# Designing a minibinder against glycine–tRNA ligase

A methionine sits in a surface loop of the glycine–tRNA ligase of Chloroflexota, with a leucine close by and acidic residues on either side. This mix of nonpolar and charged groups is the site for a 94-residue helical minibinder. The target sequence may represent just one domain of the enzyme.

Target: MDAVLAAQGSNPAHCAIAVRELTEWVSRPDWHTILPAYARCVRIVRSAPASPDTQSYQILPGSEPAELGLLEALQTTEAQLAGSQSATSPNAMLSAFTPMIPAVNRFFDEVLVMAEDAQVRQNRLALVGRIAALAEGVADFSRLEGF

Starting binder: SLEALARRLAEEYLERLREAVERGDFDEMEDAYVEAMKEIKAEAPPEERRELKRLFIRRVRDEVLEIWQELWRRYPGLPLGSRERARRAARRRR

Folding the sequences together gives this model.
Amino acid sequence: MDAVLAAQGSNPAHCAIAVRELTEWVSRPDWHTILPAYARCVRIVRSAPASPDTQSYQILPGSEPAELGLLEALQTTEAQLAGSQSATSPNAMLSAFTPMIPAVNRFFDEVLVMAEDAQVRQNRLALVGRIAALAEGVADFSRLEGF
Amino acid sequence: SLEALARRLAEEYLERLREAVERGDFDEMEDAYVEAMKEIKAEAPPEERRELKRLFIRRVRDEVLEIWQELWRRYPGLPLGSRERARRAARRRR
């Protein structure tokens, strides 16, 4: 309830649908693999003093393979959501996000987001910020148990 | 073991990183990471380097984030990206 109200509290009909959908997702046996992958993205973005410029991403020479793999997975997720007519739907967002979880986990396992080079750091924060932005208008997942 | 090696390399990196942060020495912060990557190549055969790096990253990533939160608190104007590069270029032209 609180997570959906934080994101959608001004539209009661959309809020009721989203609460139902999110409740079903939270009850899934694999929820413990879904929430942590998303949560790390949100925590990193909130740690920075300003929101990253998600439109500034540039492919740099020497980009890590896991970084490029994450970009590809994210582009697929964003394309799926762009075709969706349900911008406030937890079903739509989580269905699109779940297939990219292996790429998210590989990225955080193999790539240090806080690179010393400022341009590299900005690019990595931009990727993570685009992932965190997937829940905008859907729910504030930081209010969920286990975040 | 590979886990023990990752732990030692992570502790050495984080210690050097914290000392650099205390001095505000950003070049030393970069050098610390570069040296850690060289040590991974030196201390593991090629077939183990990816796994050693993975274990290293998993051990340091949370504390590195905390260190950057402290850096941003201590130096509020510290940029996230290319803005700092532009400022450095401007200083060199003087």

All the structures and binding effects described here are predicted by computation, and none is measured.

In the starting complex, the binder's third helix runs past the target's D109, E110, L112 and M114 and reaches R40, I44 and S47 on a target helix. The binder's first two helices meet the target around E116. Each mutant is compared with the baseline, meaning the best design up to that point, and every mutation is in the binder.

## The target's stretch from R106 to E116

R50L is predicted to strengthen binding. The original R50, on the third helix, forms a salt bridge with the target's E110 but also lies near the target's R106, which has the same charge. Leucine gives up the salt bridge and packs against E110. Relief of the repulsion probably outweighs the lost ion pair. R50L enters the baseline.

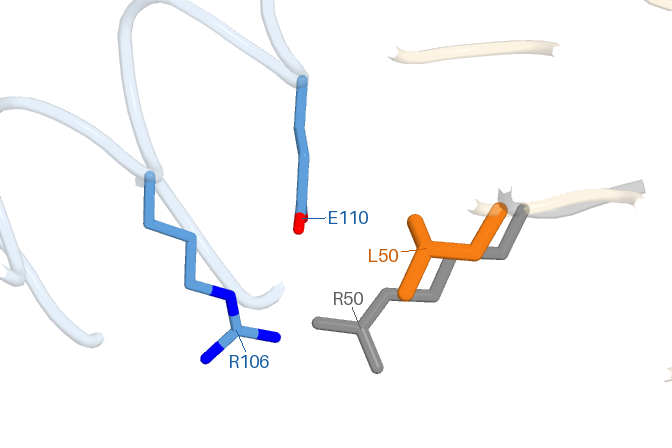
R50L beside the target's R106 and E110, with the old side chain in gray, the new one in orange and target residues in blue. In every panel, a dashed line is a polar contact in that particular model; a bond that most other predictions lack is treated as absent in the text.

V64L ranks far lower and is discarded. V64, further along the same helix, packs against the target's M114, whereas the leucine mutant has no reliably predicted bound arrangement. Both side chains are hydrophobic, so the likely difficulty is size or shape: even one extra carbon may be too much here.

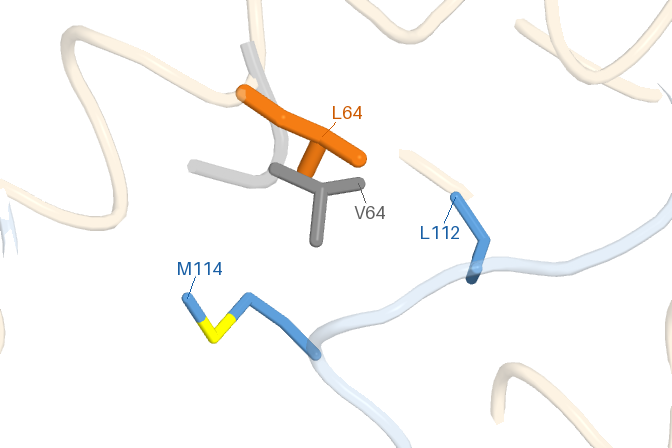
V64L overlaid on the baseline complex, near the target's L112 and M114.

With E30R, on the second helix, predicted affinity increases. Both the old glutamate and the new arginine pack against the target's E116, and no new salt bridge appears. A reasonable inference is that a positive side chain suits the acidic surroundings of E116 and D117 better than a negative one. The baseline now carries E30R+R50L.

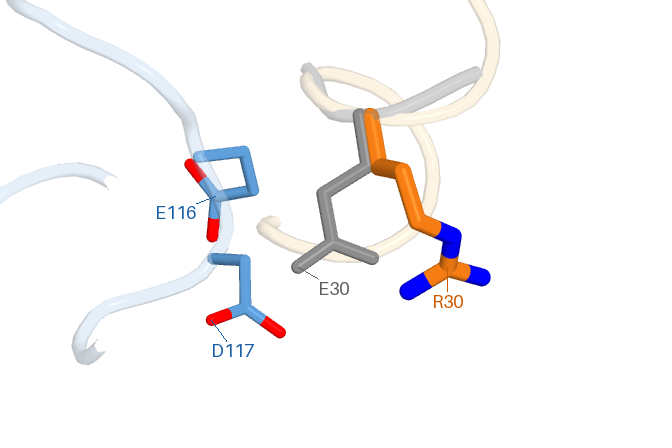
E30R alongside the target's E116 and D117.

Y13R is much less likely to bind, by the model. In this baseline Y13, on the first helix, only grazes the target's L112, yet with arginine in its place the model cannot settle on a complex. So light a contact does not explain so large an effect.

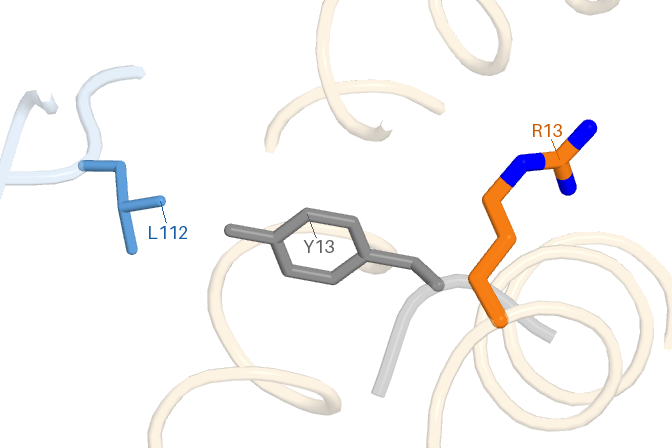
Y13R superimposed on the baseline complex, with the target's L112.

The predicted effect of Y13Q is also strongly negative, and again the binder cannot be placed with confidence. Glutamine is neutral, so added charge cannot account for both results. The aromatic ring may support the binder's own helical packing or help shape the surface facing L112. The baseline keeps Y13.

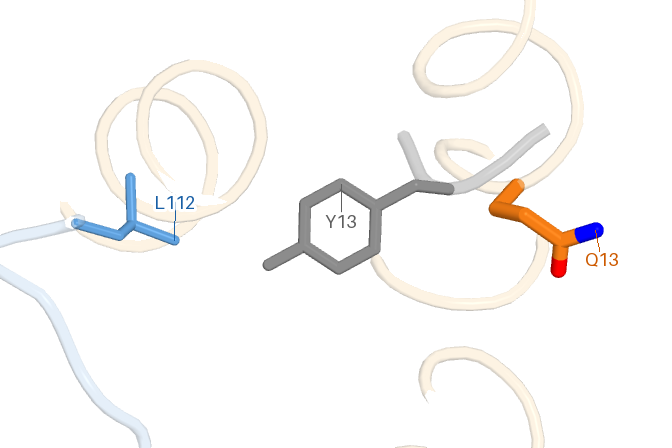
Y13Q laid over the baseline complex, next to the target's L112.

## The binder's loop and third helix

P79M ranks about level with the baseline. P79 lies in the loop after the third helix, where its backbone hydrogen-bonds to the target's R121. Methionine packs against the target's P49 and L125 and makes a backbone hydrogen bond to Q122, while the binder's L78 takes over the bond to R121. The loop seems to trade one set of contacts for another of similar worth, and the mutation is not kept.

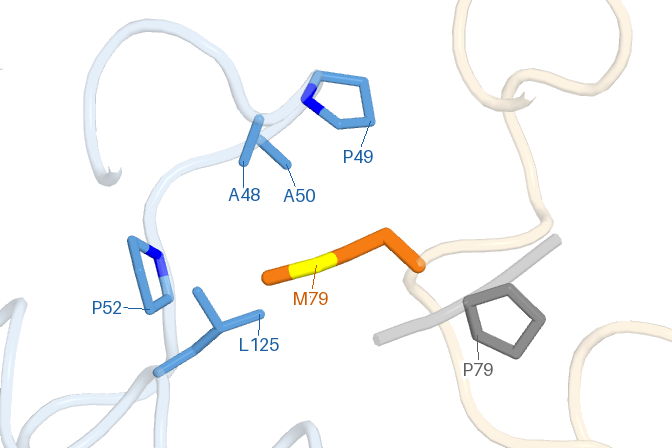
P79M with the target's A48, P49, A50, P52 and L125.

R58L is predicted to weaken binding. R58, on the third helix, both packs against the target's D109 and forms a salt bridge with it, and leucine preserves only the packing. The binder's R54 picks up a salt bridge to D109 and moves clear of R106, but its K53 loses a hydrogen bond to the E110 backbone and its L65 loses contact with I44. The substitute ion pair apparently does not make up for these losses, so R58 stays.

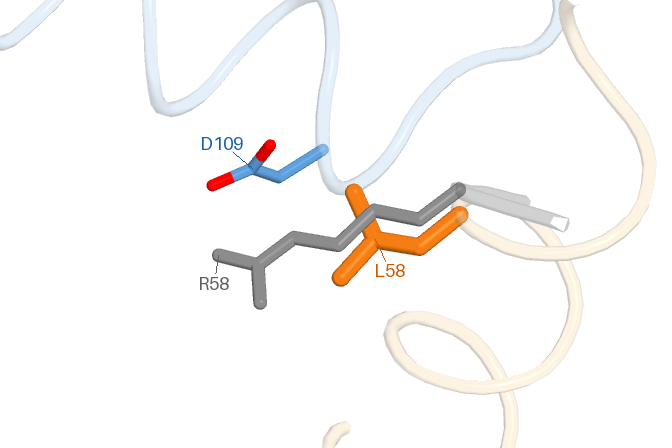
R58L facing the target's D109.

For V64F, predicted affinity decreases sharply. Valine's packing against the target's M114 gives way to a complex too uncertain to interpret. Phenylalanine is bulkier still than leucine, and the two results suggest that there is little spare room at position 64. Valine is retained.

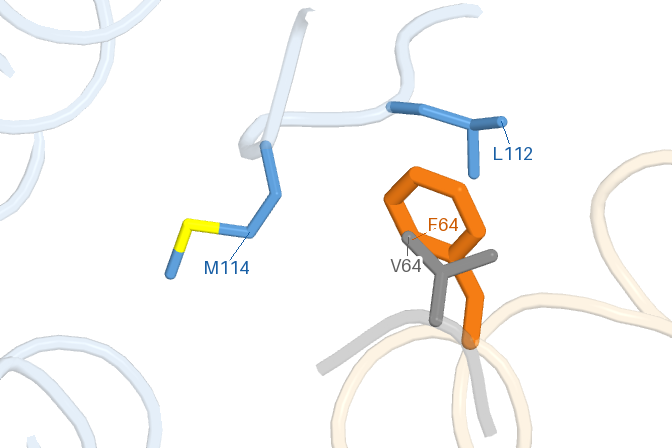
V64F near the target's L112 and M114.

L80R leaves predicted binding essentially unchanged. The loop residue L80 brushes the target around A48, A50 and the helix running from A118 to L125. Arginine makes equally faint contact with S51, P52, A118 and Q122, and the binder's Q69 gains a hydrogen bond to S47. A position so loosely engaged plausibly tolerates very different side chains. The baseline is unaltered.

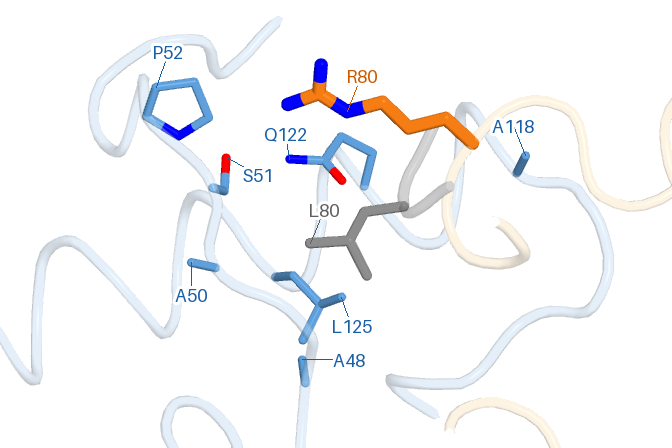
L80R among the target's A48, A50, S51, P52, A118, Q122 and L125.

## Packing around L112, M114 and E116

M29L is more likely to bind, by the model. M29, on the second helix, scarcely reaches the target's E116, whereas leucine packs against it. The binder's Y13 also comes to rest against L112. The shorter, branched side chain may let this part of the binder sit more snugly. The baseline becomes M29L+E30R+R50L.

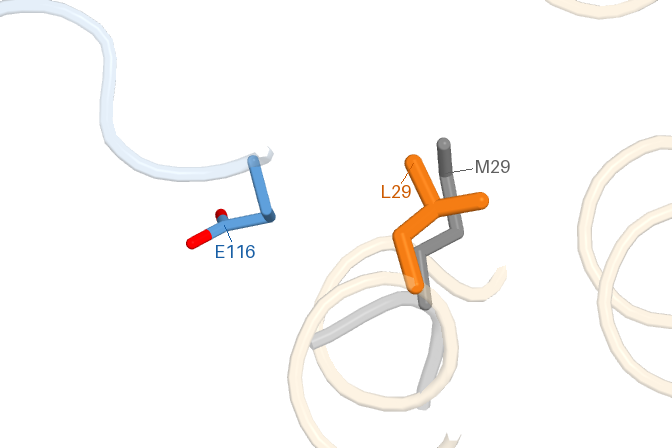
M29L next to the target's E116.

I57N is predicted to weaken binding greatly. I57, on the third helix, lies against the target's D109, E110, V111 and L112. Asparagine hydrogen-bonds to the backbone of D109 and E110 but no longer packs against E110 or V111. Elsewhere, the binder's Y13 loses its packing on L112, R58 its packing on D109, and P79 its bond to R121. Buried polar groups must shed water, and the new hydrogen bonds probably cannot repay that cost along with the lost packing. I57 remains.

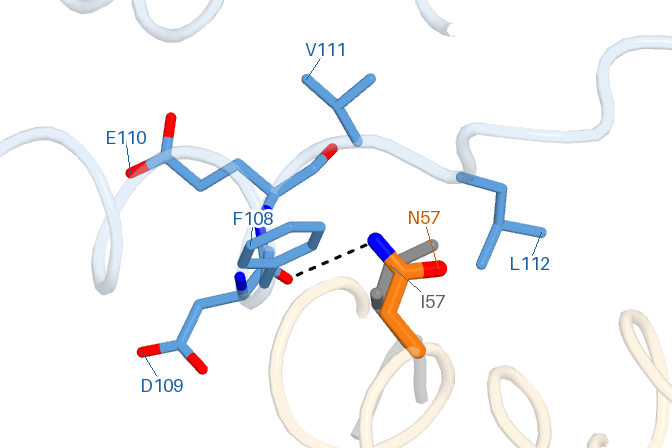
I57N against the target's F108, D109, E110, V111 and L112.

L65Y ranks much lower and is also dropped. L65, on the same helix, fits against the target's I44, S47 and M114. Tyrosine keeps I44 and M114 but loses S47. That loss alone seems too small to explain the result, and the large, rigid ring with its hydroxyl may fit poorly in a space that suits leucine.

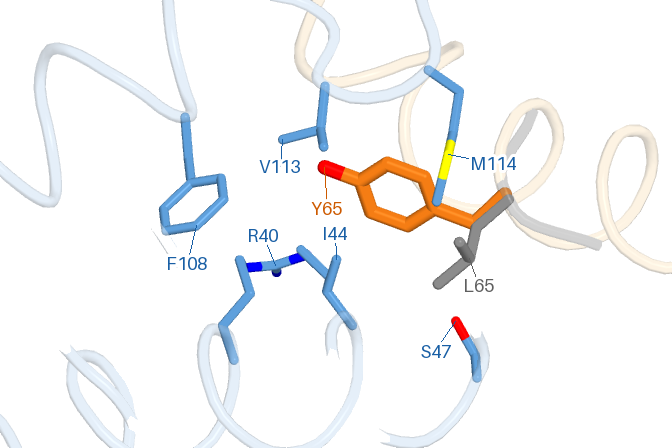
L65Y with the target's R40, I44, S47, F108, V113 and M114.

The predicted effect of Q69F is roughly neutral. Q69, late in the third helix, packs against the target's S47. Phenylalanine extends that contact to A48, P49 and M114, and the binder's R73 now touches P49. In exchange, the binder's L65 loses S47, W72 loses M114, and P79 loses its bond to R121. The ring appears to gain at its neighbors' expense, and it is not carried forward.

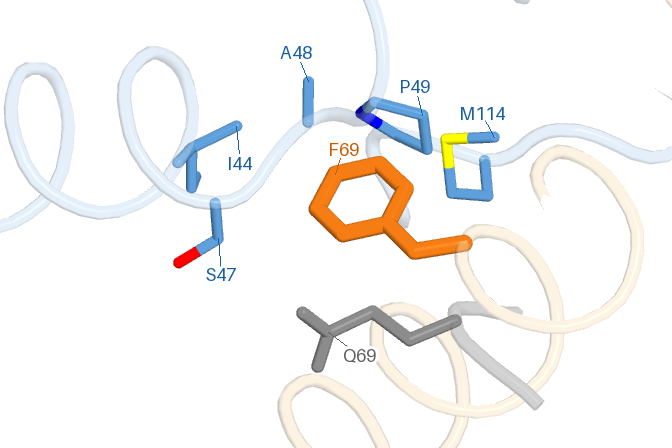
Q69F beside the target's I44, S47, A48, P49 and M114.

## Polar contacts at R40, R121 and D109

With D62A, predicted affinity decreases. D62, on the third helix, forms a salt bridge with the target's R40, while alanine makes no lasting contact with the target. The binder's L80 also loses its packing on A50. Because the binder's R61 lies near R40, the aspartate may both supply an ion pair and ease the repulsion between those arginines. D62 is kept.

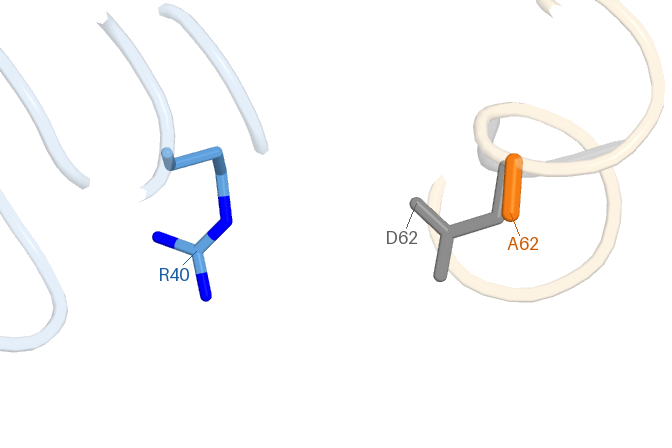
D62A opposite the target's R40.

P79N is about as likely to bind as the baseline, by the model. The backbone hydrogen bond to the target's R121 disappears, and asparagine makes only glancing contact with P49. The binder's W68 gains packing on A115 as its L80 loses A50. Together with P79M, this suggests that little depends on the side chain at position 79. Proline stays.

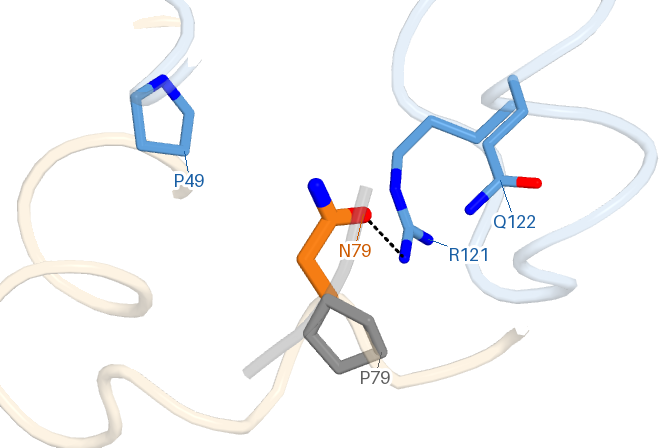
P79N near the target's P49, R121 and Q122.

R58M ranks lower and is set aside. Methionine packs against the target's D109, as arginine does, but cannot form the salt bridge. Also lost are the binder's Y13 packing on L112, its R54 packing on D109 and its K53 hydrogen bond to the E110 backbone. Since both leucine and methionine fall short, the positive charge is probably what matters at position 58.

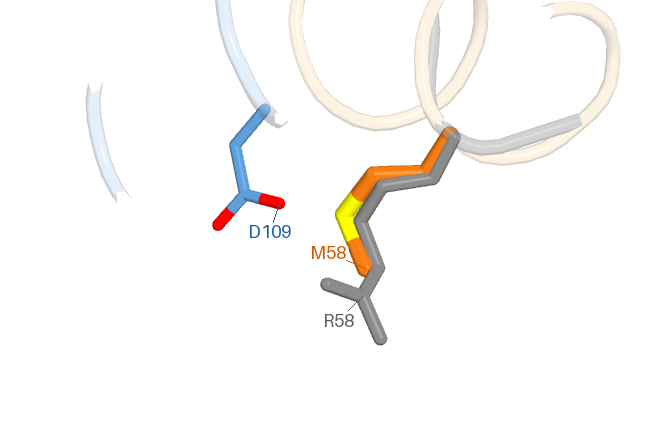
R58M alongside the target's D109.

## The interface as a whole

The best design is M29L+E30R+R50L. It ranks far higher than the starting binder, and its interface is modelled with confidence.

Final binder: SLEALARRLAEEYLERLREAVERGDFDELRDAYVEAMKEIKAEAPPEERLELKRLFIRRVRDEVLEIWQELWRRYPGLPLGSRERARRAARRRR

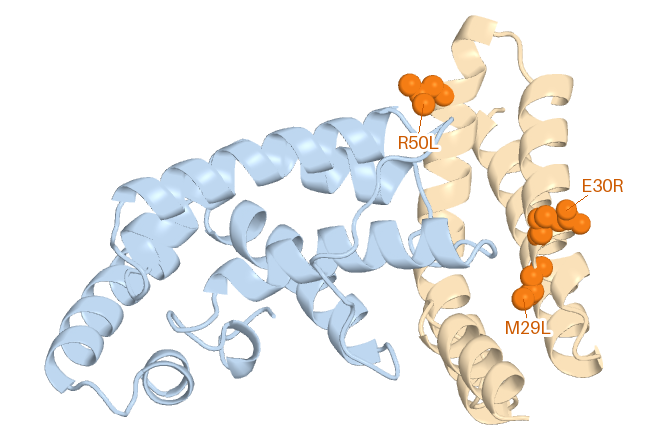
The final complex, with the target in pale blue, the binder in pale orange and the side chains that differ from the start as orange spheres.

The predictions favor a third helix with closely fitted hydrophobic side chains: isoleucine at 57 against the target's D109–L112 stretch, a small valine at 64 near M114, and leucine at 65 against I44, S47 and M114. They also favor keeping the binder's aromatic Y13 beside L112. The binder's Y33, R61, W68 and W72 make further contacts, though no mutant tests them.

Around this center, the predictions favor charges matched to their surroundings, with arginine at 58 for the target's D109, aspartate at 62 for R40 and arginine at 30 near E116. Leucine is preferred at 29, against E116, and at 50, where arginine sits close to the target's R106. Binder positions 69, 79 and 80 tolerate the mutations tried, with no predicted gain.

By the model, the things to avoid are extra bulk at 64 or 65, a polar side chain at 57, loss of the ring at 13, and removal of the salt bridges at 58 and 62.